The Hpt Domain-Containing Protein and What It Asks of a Binder

What should a binder offer a phenylalanine that sits on a helical surface crowded with acids? That greasy ring is the most distinctive feature of the site considered here, on the Hpt domain-containing protein from Pararhodobacter zhoushanensis. Hpt domains typically relay phosphoryl groups in bacterial signalling.

Target sequence: MIDWEHVNQLRTDVGDGFDDIVEVFLQEVSDRLARVDVDADLQTLAADLHFLKGAALNLGFQDFAERCARGEDSAMAGRRGEVTLSELIQSFEDTRAAFVSGLSRQAA

Starting binder, 90 residues: SERRRRREARARKIVRVLRKIVDRFVAGIDNPEVREAFRELFEDIKERILGAGDPDALLELLYEFLREFRRLKEEFGGAARRARRRRRRR

This is the structural model for those sequences.
């Protein structure tokens, strides 16, 4: 699920800089997600998931942010096995596709 | 390193994006004090982005810019409207 009200507010705030801002956020999430290591120390794993959660909320990616939040909680509790990186990656890619498609329908 | 070069390139891209946003926004503002307030916000964030060594700091500074940009628009919205209205009333 995507928080389209938040996305529309961002668009209003930055005007025609919106596409550039979105590209920055999407690239930063993609770059961080690519370097998540579920076998890293638990503090590093939790910090990466915390970063992803924050960036996701700024994009309005509510479902992906919830998955990152659950993963962060699991890492903080020492349960690294509950963090499934392939599911996080799939969730991000599915959400990104829905977001791009939704931008075309919403803005047009 | 390659990672450092990517971070520096990303910082420069962010600065270019923020400069575009601010320049376009202030072009519609007649009040020079209001224009300067927005330019000062940009220059402060730019200096901090270019001086940041921590990759996570770039997004935090971008968040701060977006938050402060909205706050300044709300703070000066009345002043900007009054400046435009005075010119129209002539």
């Amino acid at each position: 699920m995507i928080d389209w009200e938040h996305v529309n507010q961002l668009r209003t705030d930055v005007g025609d800089g919106f596409d550039d801002i979105v590209e920055v956020f999407l690239q930063e999430v993609s770059d961080r997600l690519a370097r998540v290591d579920v076998d890293a120390d638990l503090q590093t794993l939790a910090a990466d998931l915390h970063f992803l959660k924050g960036a996701a909320l700024n994009l309005g990616f509510q479902d992906f942010a919830e998955r990152c939040a659950r993963g962060e909680d699991s890492a903080m509790a020492g349960r690294r096995g509950e963090v499934t990186l392939s599911e996080l990656i799939q969730s991000f890619e599915d959400t990104r596709a829905a977001f791009v498609s939704g931008l075309s329908r919403q803005a047009a | 390193s390659e990672r450092r070069r990517r971070r520096e390139a990303r910082a420069r891209k962010i600065v270019r994006v923020l400069r575009k946003i601010v320049d376009r926004f202030v072009a519609g503002i007649d009040n020079p004090e209001v224009r300067e307030a927005f330019r000062e916000l940009f220059e402060d964030i730019k200096e901090r982005i270019l001086g940041a060594g921590d990759p996570d700091a770039l997004l935090e500074l971008l968040y701060e810019f977006l938050r402060e940009f909205r706050r300044l628009k709300e703070e000066f919205g009345g002043a900007a409207r009054r400046a435009r209205r005075r010119r129209r009333r002539r």

The phenylalanine is the target's F25. Around it lie more greasy residues, L10, V14, I21, V24 and F51, and a fringe of acids, D13, D16, D20, E28 and D31. The binder meets them with two of its helices, 1 and 3. In the starting model, the binder's L59, L62, Y63 and L66 cover F25, while its R10, K20, R24, R70 and K73 pair with acids. Every structure and every binding outcome below is computed, plausible perhaps, but not measured.

1. Compared with the running best, here the starting design, does the variant with replacements L18V, D56M and F69V bind better? Prediction: no, binding declines. On helix 3, D56 pairs with the target's R32 and rests on F51; M56 keeps only F51. F69 leaves D13, and V69 reaches nothing steadily. On helix 1, L18 had only grazed I21, and V18 loses even that. The lost charge pair may contribute, but the pose also shifts, so no single replacement can be blamed. The starting design stays.

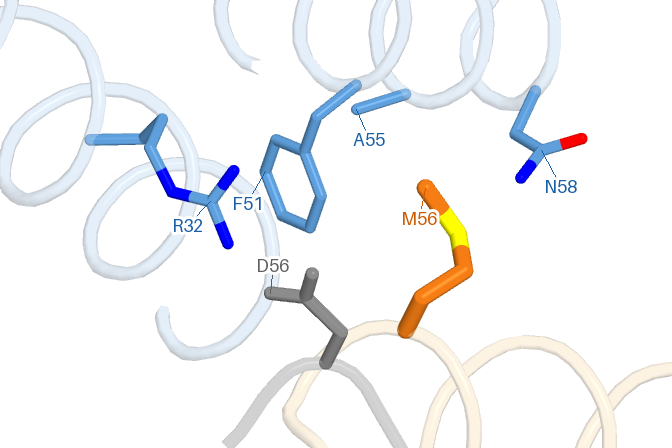
D56M on the binder, old side chain gray and new one orange, with the target's R32, F51, A55 and N58 in blue. Throughout, dashed lines are the polar contacts of just the one model drawn; only those that persist from model to model count as bonds in the text.

2. Is K13R, on helix 1, a gain-of-affinity substitution? Prediction: no, affinity is essentially unchanged. K13 forms a salt bridge with the target's E23, whereas R13 only grazes E23 and V24. Both side chains are positive, and the weakened contact costs nothing visible, which suggests that this pairing contributes little. The starting design remains the running best.

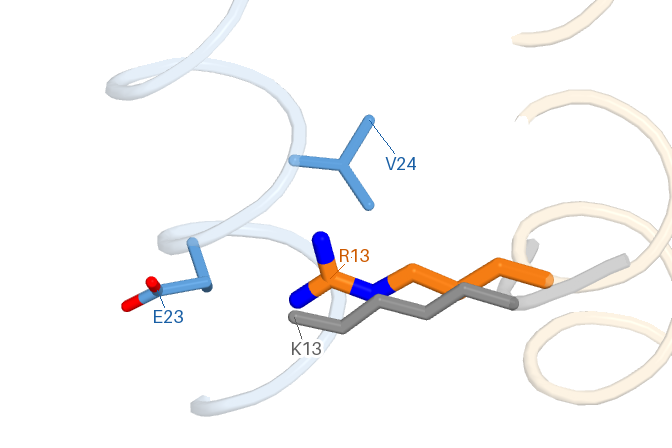
K13R on the binder, with the target's E23 and V24.

3. What is the verdict on R10H combined with K20R, both on helix 1? Prediction: detrimental. R10 pairs with two target acids, E28 and D31; H10 keeps a hydrogen bond and packing with E28 but loses both salt bridges. R20 preserves K20's salt bridge with D20. A likely reason is the weaker positive charge at position 10, though the two replacements were not separated. Neither is kept.

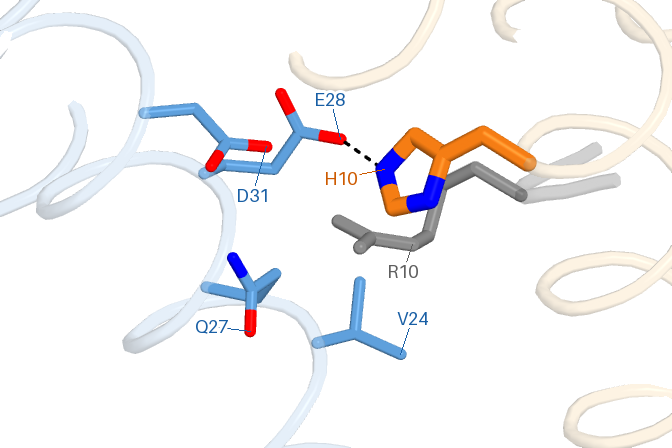
R10H on the binder, with the target's V24, Q27, E28 and D31.

4. What is the consequence of D56A, R70Y and K73R, all on helix 3, for target engagement? Prediction: much weaker engagement. Before the change, D56 pairs with the target's R32, while R70 and K73 both pair with D13. Afterwards the model settles on no trustworthy pose, so the new contacts cannot be read. Removing charge at positions 56 and 70 may be costly, but the blame cannot be divided. The starting design stays.

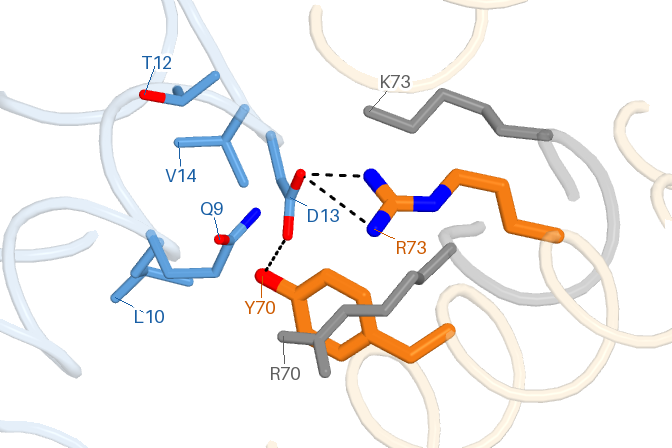
R70Y and K73R on the binder, with the target's Q9, L10, T12, D13 and V14.

5. Thinking about R10N with L66Y for the binder: is it worth it? Prediction: probably not; binding falls. On helix 1, N10 gives up the salt bridges to the target's E28 and D31, keeping a hydrogen bond to E28 and touching V24. On helix 3, Y66 gains a hydrogen bond to D13 but leaves F25, which L66 had covered. The likely cost is lost charge, lost greasy contact, or both. The pair is dropped.

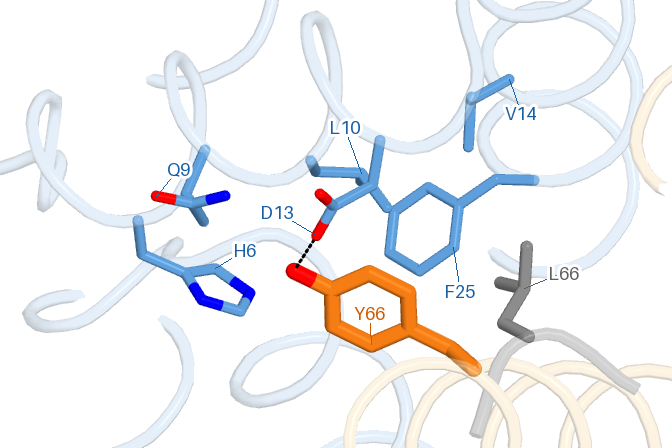
L66Y on the binder, with the target's H6, Q9, L10, D13, V14 and F25.

6. Compared with the running best, does the variant with V17I, I29V and G77S bind better? Prediction: yes, binding improves. V17, on helix 1, rests on the target's D20 and I21, and I17 does the same with a slightly larger greasy side chain. Positions 29, in a loop, and 77, late in helix 3, make no steady contact before or after. Extra bulk at 17 may help, but the contacts listed do not explain the gain. All three replacements are carried forward.

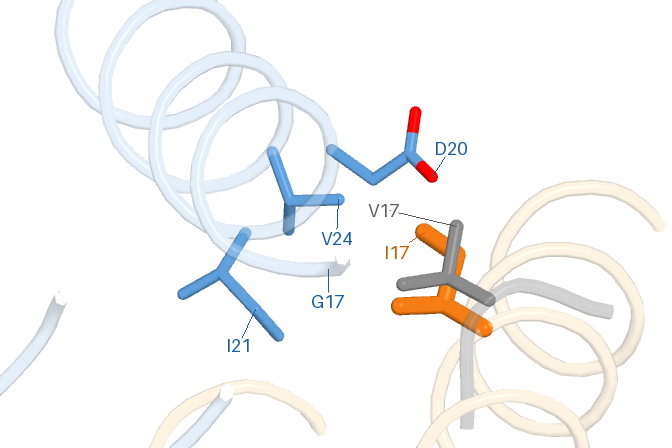
V17I on the binder, with the target's G17, D20, I21 and V24.

7. Is R24Q, on helix 1, a gain-of-affinity substitution? Prediction: no, affinity is about the same. R24 both packs against the target's D16 and forms a salt bridge with it. Q24 is polar but uncharged, so the salt bridge goes while the packing remains. This suggests that the charge pair at this loop residue adds little. The running best is unchanged.

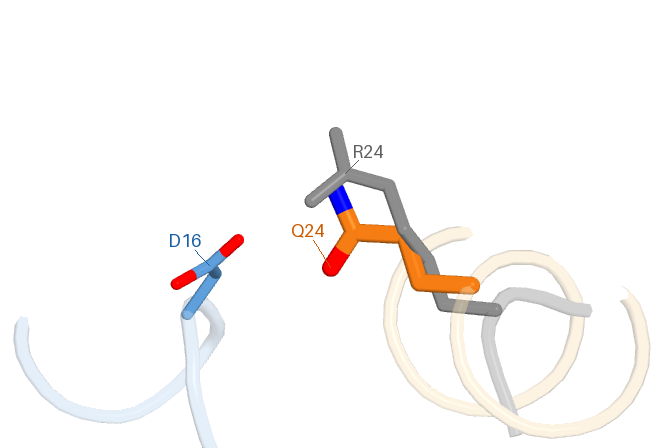
R24Q on the binder, with the target's D16.

8. What is the verdict on R10K with R85A? Prediction: neutral. On helix 1, K10 keeps its packing and salt bridge with the target's E28 but loses the one with D31. K13 also lets go of E23. Position 85, near the end of helix 3, touches nothing steadily either way. Retaining a full positive charge beside E28 may be what matters at position 10. The running best stays as it was.

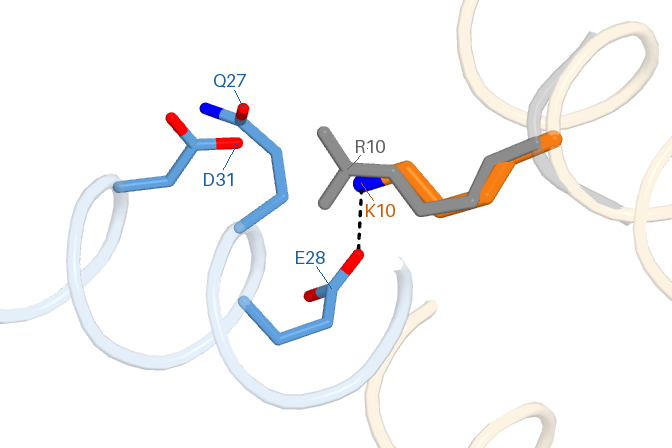
R10K on the binder, with the target's Q27, E28 and D31.

9. What is the consequence of Y63G, on helix 3, for target engagement? Prediction: stronger engagement. Y63 packs against the target's N58, while G63, with no side chain to offer, only grazes N58 and F25. Meanwhile the binder's L66 gains contact with I21. Removing the bulky ring may let neighbouring residues sit better, although glycine is usually a poor helix former. G63 is carried forward.

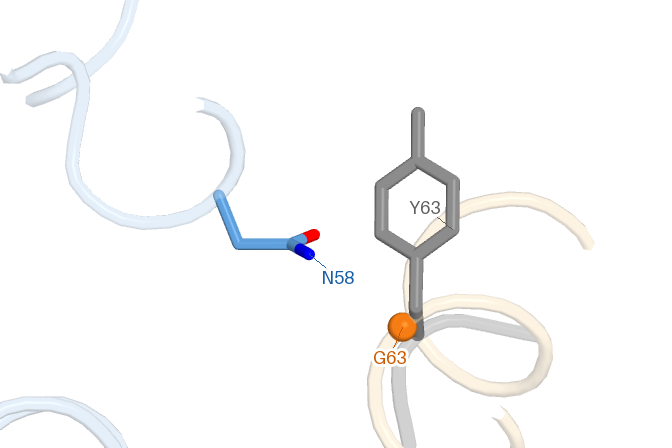
Y63G on the binder, with the target's N58.

10. Thinking about P55V with R70H, both on helix 3: are they worth it? Prediction: probably, yes; a gain in binding is expected. P55 makes no steady contact, whereas V55 packs against the target's F51. R70 packs on Q9 and D13, and H70 adds hydrogen bonds to both. L59 loses its touch on the target's A55. New greasy contact and new polar contact could each help, and the variant does not separate them. Both replacements are carried forward.

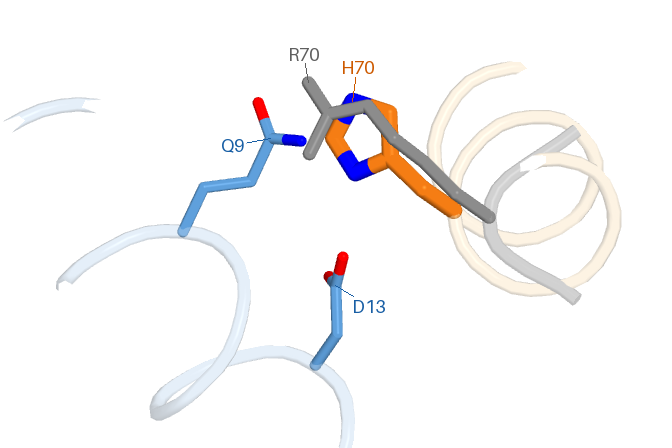
R70H on the binder, with the target's Q9 and D13.

11. Compared with the running best, does the variant with V55E, R67K and F69R, all on helix 3, bind better? Prediction: no, binding declines sharply. V55 packs on the target's F51; E55 loses that and sits near E28, another acid. R69 gains a salt bridge with D13, while K67 loses a faint touch on N58. Contacts made by I21, L62 and H70 also thin out. Repulsion between like charges at E55 is a reasonable suspect, not a proven one. V55, R67 and F69 stay.

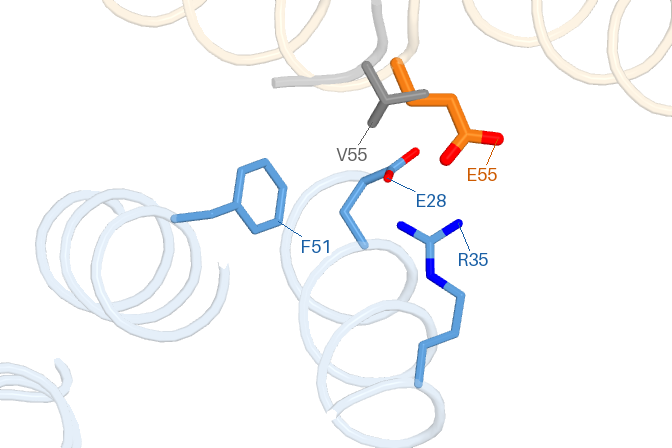
V55E on the binder, with the target's E28, R35 and F51.

12. Is I49L with A83G a gain-of-affinity combination? Prediction: no, affinity is about the same. I49, on helix 2, and A83, on helix 3, make no steady target contact, and neither do L49 and G83. R10 loses its packing on the target's E28, without visible cost. Changes this far from the interface would be expected to matter little. The running best stands.

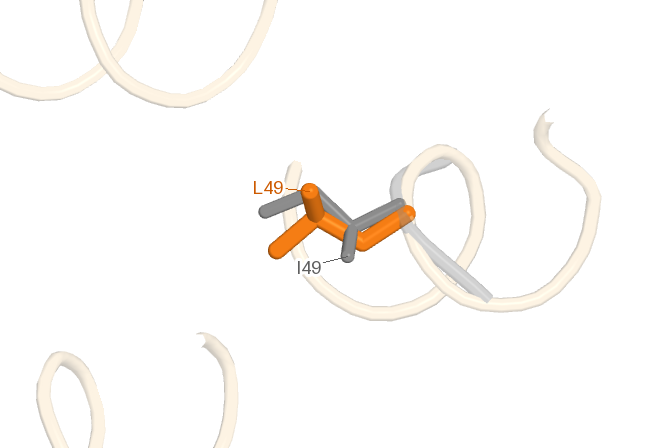
I49L on the binder, with no target residue close enough to be drawn.

13. What is the verdict on K13R, now tried on the improved design? Prediction: neutral. K13 has no steady partner in this model, and R13 merely brushes the target's D20, E23 and V24. Swapping one positive side chain for another again changes little, which fits a position at the margin of the interface. K13 is kept.

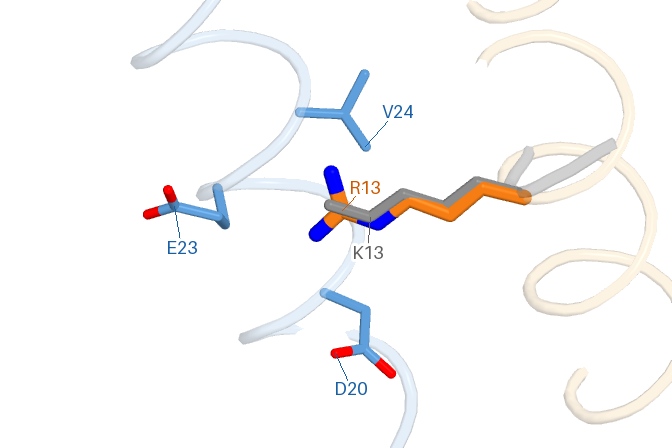
K13R on the binder, with the target's D20, E23 and V24.

14. What is the consequence of I14R with R24Q, both on helix 1, for target engagement? Prediction: much weaker engagement. I14 packs on the target's V24, and R24 pairs with D16; the variant yields no trustworthy pose, so its contacts are unknown. R24Q alone made little difference on an earlier running best, so suspicion falls on I14R, which puts a charge where a greasy side chain met V24. Neither replacement is kept.

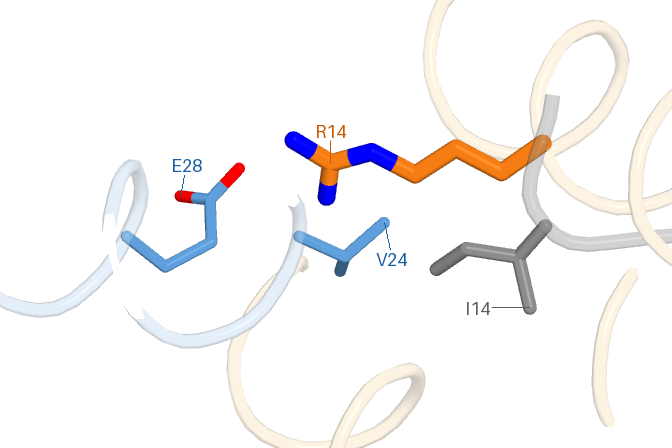
I14R on the binder, laid onto the earlier design's pose, with the target's V24 and E28.

15. Thinking about R24Q alone on the current design: is it worth it? Prediction: not for binding; no real change is expected. R24 forms a salt bridge with the target's D16, and Q24 only brushes it. Losing the charge pair again costs nothing visible, so this contact seems dispensable. R24 stays in the running best.

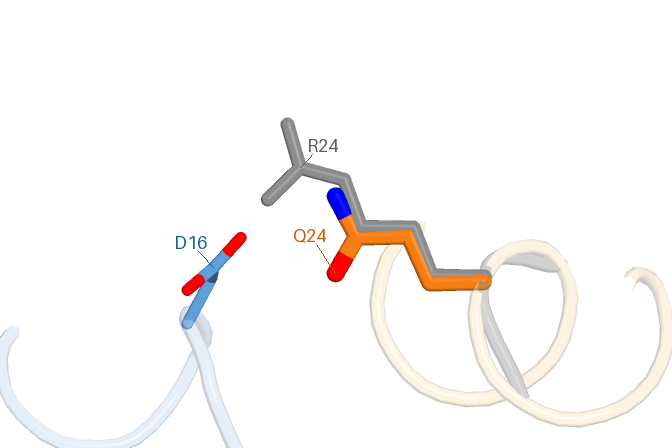
R24Q on the binder, with the target's D16.

16. Compared with the running best, does the variant with K46A, L59M and R85A bind better? Prediction: no, binding is on a par. On helix 3, L59 packs on the target's F25, E28 and F51; M59 keeps all three and adds V24, while L62 loses V24. Positions 46, on helix 2, and 85 touch nothing steadily. One greasy side chain replacing another probably explains the balance. The running best is unchanged.

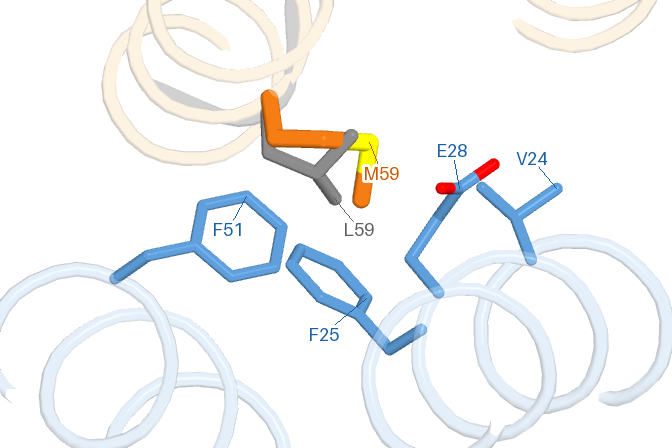
L59M on the binder, with the target's V24, F25, E28 and F51.

The overall best is therefore the design from variant 10, carrying V17I, I29V, P55V, Y63G, R70H and G77S. It is predicted to bind far better than the starting design.

Final binder: SERRRRREARARKIVRILRKIVDRFVAGVDNPEVREAFRELFEDIKERILGAGDVDALLELLGEFLREFHRLKEEFSGAARRARRRRRRR

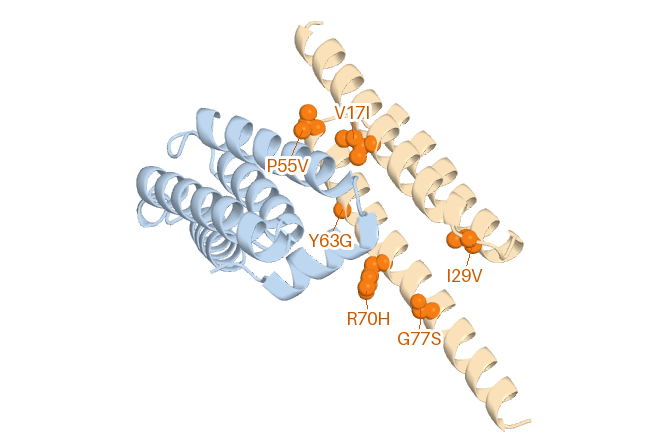
The whole final complex, target pale blue and binder pale orange, with side chains that differ from the start shown as orange spheres.

What, then, does this target want from a binder? The predictions favor a greasy core flanked by positive charge. On helix 1, I14, I17 and I21 face V24, D20 and I21 of the target, and a charge at 14 looks risky. On helix 3, L59, L62 and L66 cover F25 and its neighbours; methionine is tolerated at 59, while tyrosine at 66 appeared only in a losing pair. Position 55 suits a small greasy side chain against F51, and an acid there is best avoided. Position 63 favors glycine over tyrosine.

Around the rim, position 10 seems to want a full positive charge near E28: lysine is tolerated, while histidine and asparagine came in losing combinations. Positions 13 and 24 are forgiving. Histidine at 70 and lysine at 73 serve D13, and D56 answers R32, though their separate worth remains untested. F69 is also best kept, since both of its replacements came in losing groups.